# Fitting a helical minibinder to a MarR-type domain

The site on this target, a MarR-type helix-turn-helix domain from Actinomycetota, offers little in the way of large hydrophobic side chains. Much of it is threonine and glycine, bordered by lysine and arginine. A binder has to fit a shallow, polar surface and compensate the groups it pulls out of water.

Target sequence: MTGYHTLAETENAVRAKLGGIPLLWERMEAVANLHRAATAVRLHFENSVLRTAGLTWTAFVVLWVVWIFGEKETRHVAAESGITKGTLTGVMKTLEAHGLVTRRKHPVDGRLVLLALTPEGERLMRELFPEFNQEEAFVTERLSSEKCTELAASLREIVRQLEEKGEERRTRGS

The starting binder has 67 residues, forming two helices joined by a loop.

Starting sequence: NEKEEKIEMLENQMRNLQIDIEGLIYALKHAEEFGLDDEDIREIYRDMGELEAQYEMAHSQLEEVLQ

All structures and binding effects here are computed by prediction, and none is measured. Each candidate carries mutations in the binder and is compared with the template, the best design up to that point.

## 1. Leu24Ile and Tyr26Phe

In the first helix, Leu24 grazes target Gly86 and Thr87, while Tyr26 rests against target Thr89 and Lys93. Swap in Leu24Ile and Tyr26Phe and the binder ends up weaker in the prediction.

Phe26 keeps the tyrosine's partners, Ile24 brushes only Thr87, and binder Glu43 settles against target Thr84. Either the missing hydroxyl or the branching near the backbone could be responsible, and the contacts do not say which.

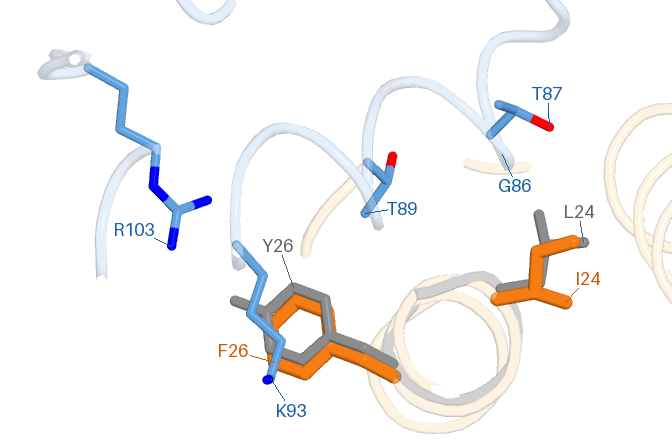
Leu24Ile and Tyr26Phe near target Gly86, Thr87, Thr89 and Lys93, with old side chains gray, new ones orange and target residues blue. Throughout, dashed lines are the polar contacts of just the one model drawn; the text goes by what most predictions agree on, which may be fewer bonds.

## 2. Lys6Arg and Met9Ala

Lys6 has no stable partner on the target, and Met9 lies against target Asn47. If Lys6Arg and Met9Ala are engineered into this binder, the target is expected to find it an essentially unchanged partner.

Arg6 stays free and Ala9 still reaches Asn47, although binder Phe34 loses target Met92. The long methionine side chain appears dispensable. The template stays.

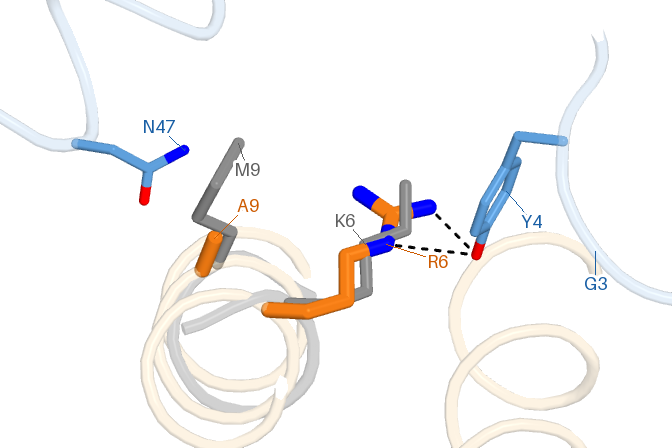
Lys6Arg and Met9Ala with target Gly3, Tyr4 and Asn47.

## 3. Asp40Glu and Glu64Leu

On the second helix, Asp40 forms a salt bridge with target Lys85, and Glu64 hydrogen-bonds to target Tyr4. The Asp40Glu and Glu64Leu changes seem to hurt predicted binding.

Both new residues touch the same partners but without the polar bonds, and the bridge from binder Glu33 to target Arg103 also goes. Added packing at target Thr56 and Thr84 apparently cannot compensate. Keeping a charge does not guarantee keeping its geometry.

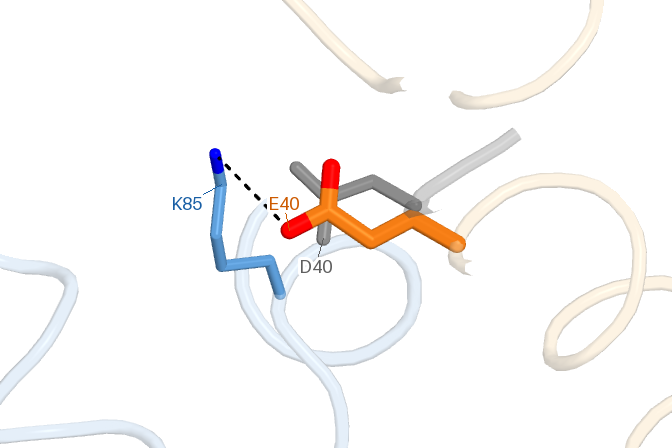
Asp40Glu beside target Lys85.

## 4. Glu33Arg and Glu43Lys

Glu33 pairs with target Arg103, and Glu43 lies at the edge of target Thr84. With Glu33Arg and Glu43Lys swapped in, the binder comes out weaker in the model.

Arg33 puts a positive charge next to Arg103, while Lys43 remains marginal at Thr84. Repulsion in place of a salt bridge is a likely cause, though both reversals make the binder less complementary to this basic region.

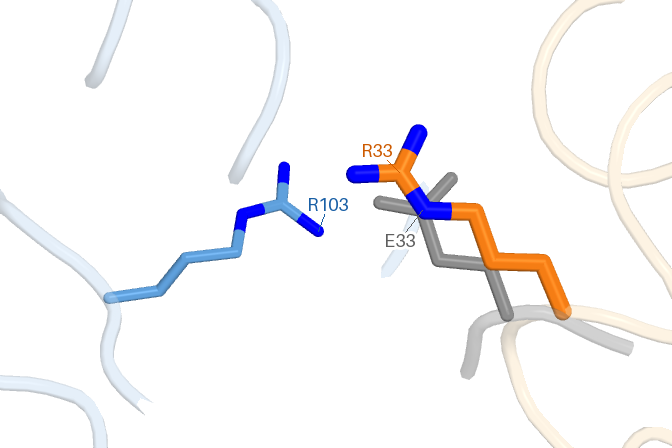
Glu33Arg beside target Arg103.

## 5. Lys6Ile and Phe34Tyr

Lys6 makes no lasting target contact, whereas Phe34 sits against target Thr89, Met92 and Arg103. Built with Lys6Ile and Phe34Tyr, the binder is predicted to hold the target about as well as before.

Ile6 reaches target Met1, and Tyr34 keeps the ring's contacts while adding a hydrogen bond to Arg103. Such additions may gain little over interactions with water. Neither mutation is kept.

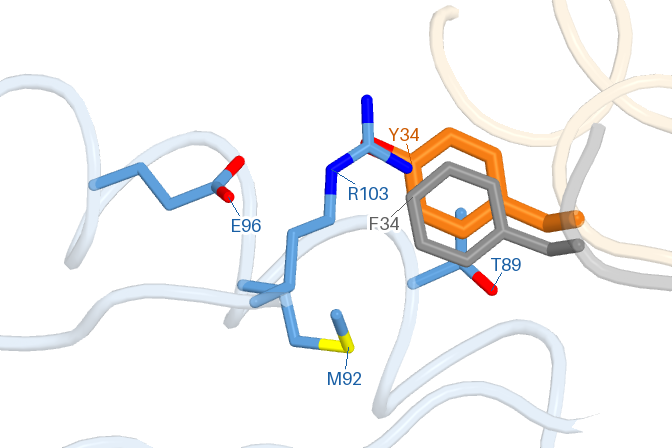
Phe34Tyr among target Thr89, Met92, Glu96 and Arg103.

## 6. Asn12Glu and Gln61Met

Asn12 hydrogen-bonds to target Asn47 and the backbone of target Glu46, and leans on target Arg51. Gln61 only skims target Tyr4. The Asn12Glu and Gln61Met changes appear to weaken modelled binding.

Glu12 retains only the Arg51 contact, while Met61 packs against Tyr4. An amide can both donate and accept hydrogen bonds, but a carboxylate only accepts, which may explain the loss.

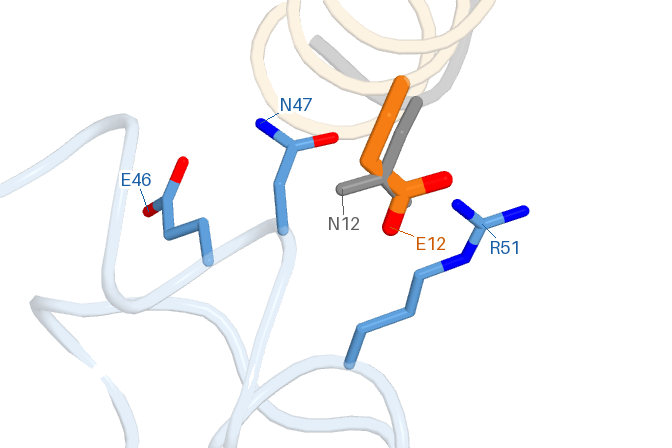
Asn12Glu facing target Glu46, Asn47 and Arg51.

## 7. Asn12Asp and Gln61Trp

The template still has Asn12 bonded to target Glu46 and Asn47, and Gln61 just reaching target Tyr4. Swap in Asn12Asp and Gln61Trp and the result is a weaker predicted binder.

Asp12 gains a salt bridge with target Arg51 but gives up the hydrogen bonds, and binder Arg15 now sits near that same positive charge. Trp61 covers target Gly3 and Tyr4. Both acids at position 12 point to a need for the amide, although each comes with a mutation at 61.

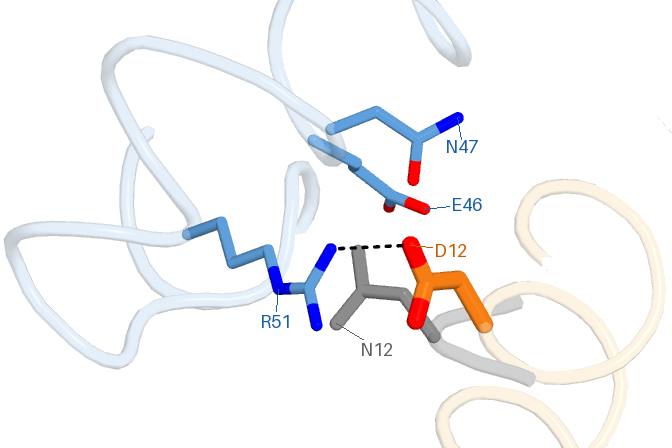
Asn12Asp facing target Glu46, Asn47 and Arg51.

## 8. Met9Ala and Phe34Glu

Met9 contacts target Asn47, and the Phe34 ring meets target Thr89, Met92 and Arg103. If Met9Ala and Phe34Glu are engineered in, the target is predicted to find the binder a tighter partner.

Glu34 stays against Thr89 and takes over the Arg103 salt bridge from binder Glu33, while Ala9 hardly reaches Asn47. Binder Ile19, Asp40 and Glu43 gain packing on target Thr56, Lys85 and Thr84, respectively. Since Met9Ala made little difference in candidate 2, Glu34 is the likelier source, perhaps by placing an acid better. This candidate becomes the template.

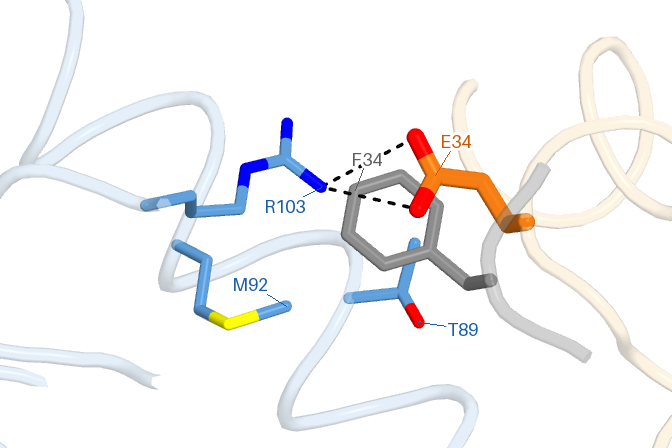
Phe34Glu with target Thr89, Met92 and Arg103.

## 9. Glu8Arg and Leu24Asp

Glu8 is at the fringe of target Arg51, and Leu24 now packs against target Thr87. The Glu8Arg and Leu24Asp changes seem to hurt predicted binding severely.

Arg8 brings a like charge near Arg51, Asp24 scarcely meets Thr87, and binder Asp47 loses its hydrogen bond to target Thr84. Repulsion could contribute, as could the cost of putting a carboxylate where a nonpolar side chain sat.

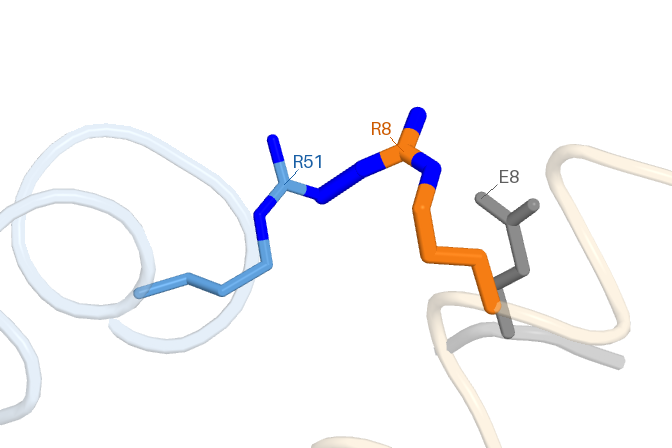
Glu8Arg near target Arg51.

## 10. Glu8Arg and Asp20Asn

Glu8 again starts at the edge of target Arg51, and Asp20 lightly touches target Thr56 and Thr58. With Glu8Arg and Asp20Asn, the binder is computed to bind much like the template, which stays in place.

Arg8 again approaches Arg51, Asn20 brushes Thr56, and binder Asp47 loses its bond to target Thr87. Because Arg8 is tolerated here, Leu24Asp probably accounts for most of the drop in candidate 9.

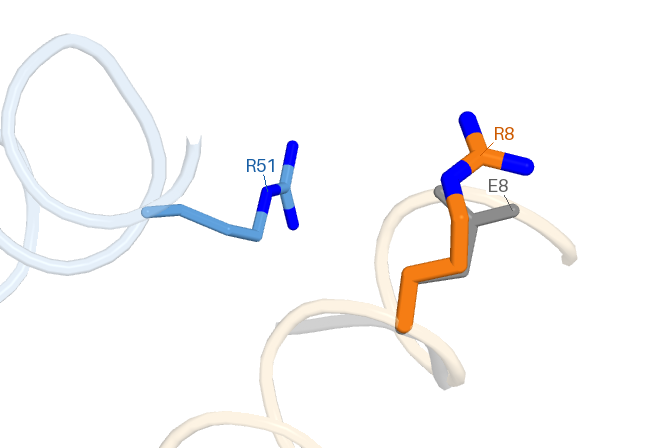
Glu8Arg alongside target Arg51.

## 11. Glu34Leu and Gln54Asp

Glu34 rests on target Thr89 and bridges to target Arg103, while Gln54 glances off target Arg42. Given Glu34Leu and Gln54Asp, the target is expected to find the binder a far looser partner.

Leu34 keeps Thr89 but cannot pair with Arg103, Asp54 finds no steady partner, and binder Asp40 packs less against target Lys85. Leucine is the only residue tried at 34 that leaves Arg103 untouched, which plausibly explains much of the decline.

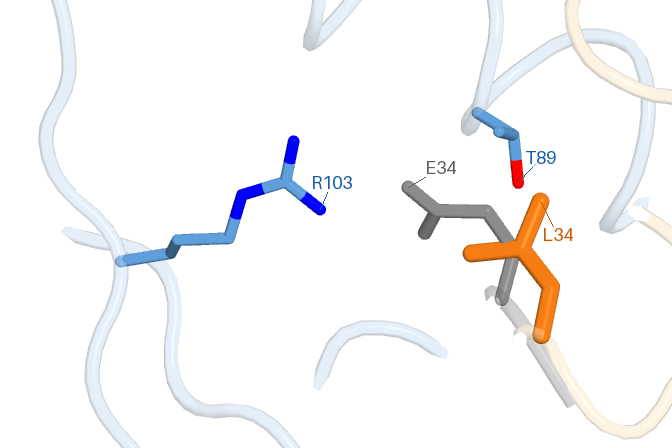
Glu34Leu with target Thr89 and Arg103.

## 12. Gln13Gly and Leu24Ile

Gln13 lies against target Leu43, and Leu24 against target Thr87. The Gln13Gly and Leu24Ile changes appear to lower predicted affinity.

Gly13 loses the contact and Ile24 only grazes Thr87, though binder Asp47 gains packing on target Thr84. Glycine also tends to destabilize helices. Both candidates containing Ile24 fall behind, suggesting that leucine fits better, but neither isolates it.

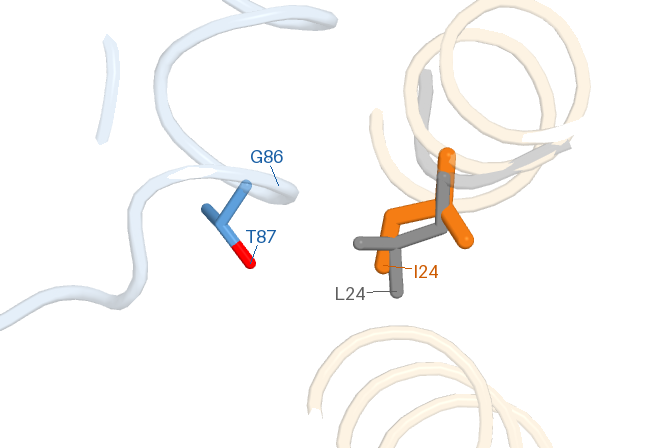
Leu24Ile beside target Gly86 and Thr87.

## 13. Asn16Tyr and Leu36Glu

In this template Asn16 packs against target Thr56, and Leu36, in the loop, against target Lys85. Swap in Asn16Tyr and Leu36Glu and the modelled binder ends up much weaker.

Tyr16 contacts target Glu46 and Thr56, but Glu36 makes no lasting contact despite its opposite charge to Lys85. Binder Glu34 loses target Thr89 and Arg103, and binder Asn12 slips off target Arg51. Leu36 may hold the loop region in place, or the bulky tyrosine may displace the helix.

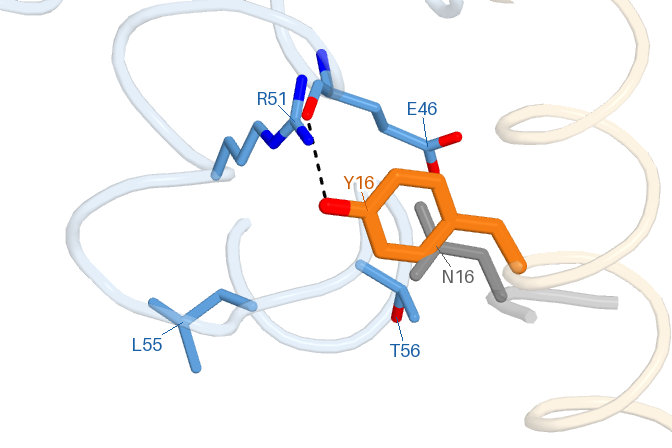
Asn16Tyr among target Glu46, Arg51, Leu55 and Thr56.

## 14. Glu8Asp and Glu43Asp

Glu8 makes only slight contact with target Arg51, and Glu43 packs against target Thr84. If Glu8Asp and Glu43Asp are engineered in, the prediction is that the target finds a tighter partner.

Asp8 forms a salt bridge with Arg51, Asp43 keeps Thr84, and binder Asp20 gains a hydrogen bond to target Thr56. Binder Arg15 also comes close to Arg51, an unfavorable pairing. The shorter acids may let the surfaces seat better, though their effects cannot be separated. Both enter the template.

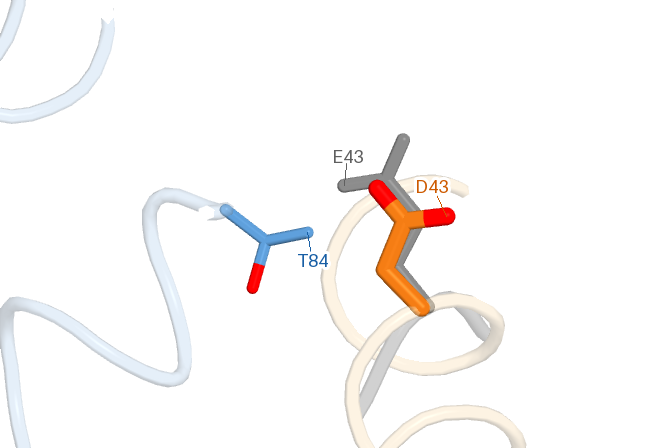
Glu43Asp beside target Thr84.

## 15. Asp20Asn and Ala27Val

Asp20 now packs against and hydrogen-bonds to target Thr56, and Ala27 nestles against target Gly86 and Thr89. The Asp20Asn and Ala27Val changes seem to do major harm to computed binding.

Asn20 loses the bond and Val27 keeps only Thr89. Binder Ile19 and Tyr26 lose target Thr56 and Thr89, respectively, as if valine were wedging the helix away. Asn20 was tolerated in candidate 10, but that template had no Thr56 bond to lose, so both mutations may matter.

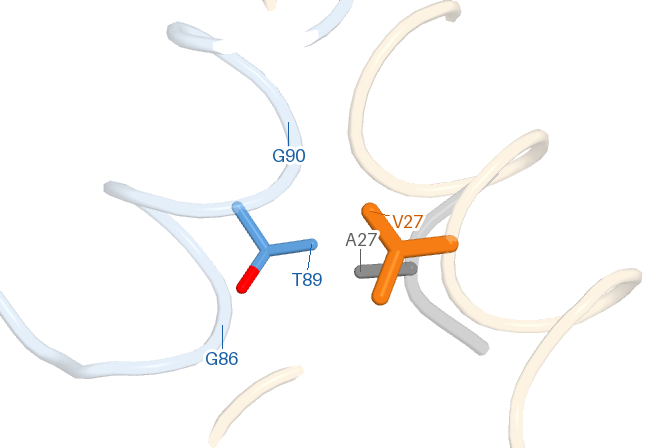
Ala27Val facing target Gly86, Thr89 and Gly90.

## 16. Ile44Pro and Asp47Thr

Ile44 covers target Gly86, and Asp47 hydrogen-bonds to target Thr84 and Thr87. Put in Ile44Pro and Asp47Thr and the binder is predicted to be far weaker.

Pro44 still meets Gly86, but Thr47 loses the bonds. Binder Leu36 moves against Gly86 and target Thr89, and the distant bridge from binder Asp8 to target Arg51 breaks. Proline probably distorts the second helix, compounding the loss of the carboxylate.

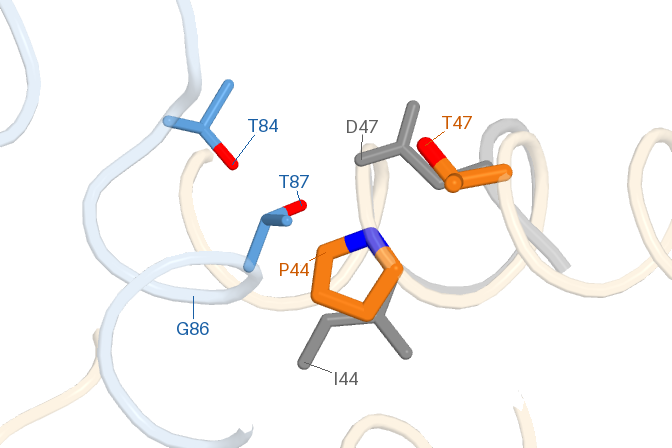
Ile44Pro and Asp47Thr with target Thr84, Gly86 and Thr87.

## 17. Ala27Asp and Ser60Ala

Ala27 fits against target Gly86 and Thr89, while Ser60 only skirts target Tyr4. If Ala27Asp and Ser60Ala are introduced, the target is expected to find a much looser partner.

The complex cannot be placed reliably, so no new contacts can be assigned. A larger, charged side chain in the close fit at 27 is the likelier cause, in line with the valine result.

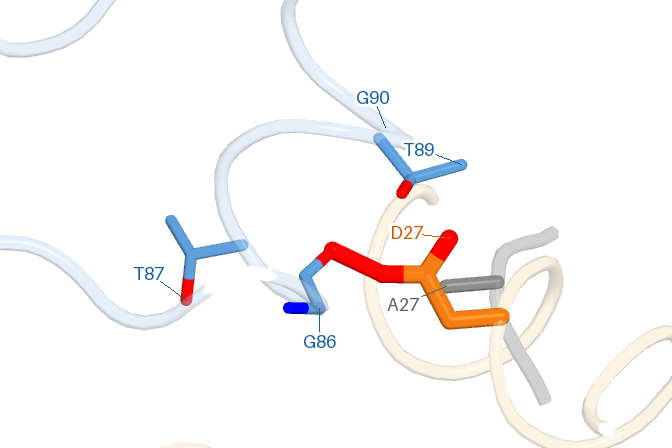
Ala27Asp near target Gly86, Thr87, Thr89 and Gly90.

## 18. Asp8Ser and Asp47Glu

Asp8 bridges to target Arg51, and Asp47 bonds to target Thr84 and Thr87. The Asp8Ser and Asp47Glu changes seem to hurt in the model.

Ser8 keeps a hydrogen bond to Arg51, and Glu47 still bonds to both threonines. However, binder Asp20 and Leu24 lose target Thr56 and Thr87, respectively. The longer acid may push the binder outward, and the lost charge pair may add to the cost.

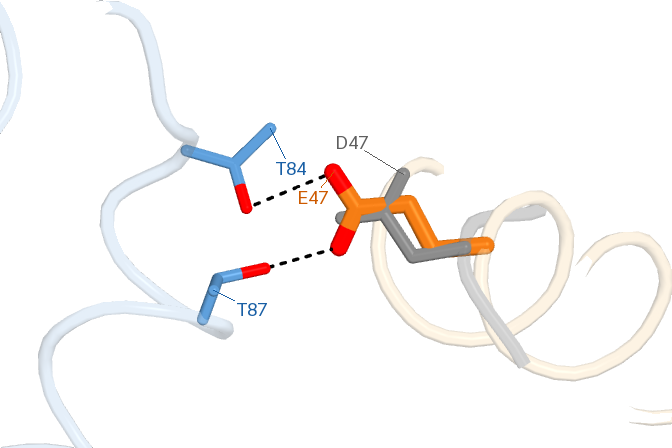
Asp47Glu with target Thr84 and Thr87.

## The resulting design

Candidate 14 is the best overall, carrying Glu8Asp, Met9Ala, Phe34Glu and Glu43Asp. It is predicted to bind far better than the starting design, with a confidently modelled interface.

Final sequence: NEKEEKIDALENQMRNLQIDIEGLIYALKHAEEEGLDDEDIRDIYRDMGELEAQYEMAHSQLEEVLQ

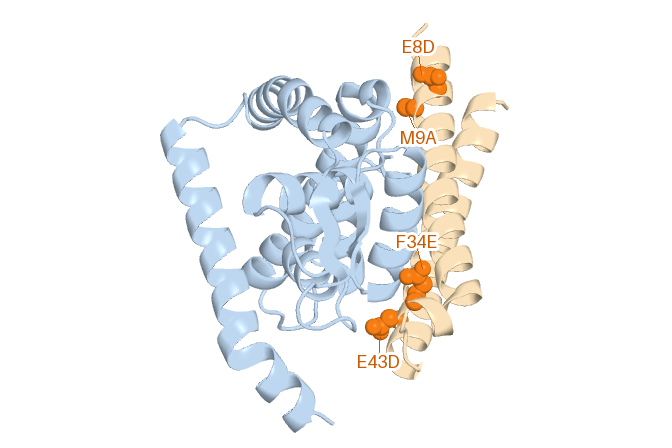
The final complex, with the target pale blue, the binder pale orange and side chains that differ from the start as orange spheres.

## What the target wants

The predictions favor well-placed acids opposite the target's basic residues: binder Glu34 at Arg103, Asp40 at Lys85 and, less decisively, Asp8 at Arg51. They also favor short polar side chains for hydrogen bonding, with binder Asp47 at target Thr84 and Thr87, Asp20 at Thr56, and the Asn12 amide at Glu46 and Asn47. Binder Asp43 and Asn16 sit alongside these.

Around target Gly86, the preferred fit is close and nonpolar, with a small Ala27 surrounded by binder Leu24, Leu36 and Ile44, and Tyr26 nearby. Binder positions 6 and 9 appear tolerant.

Because every candidate pairs its mutations, these assignments are inferences. They argue against bulk or charge at binder position 27, acids at 12, 24 or 36, leucine at 34, a positive charge facing target Arg103, longer acids at 40 or 47, and proline or glycine within the contacting helices.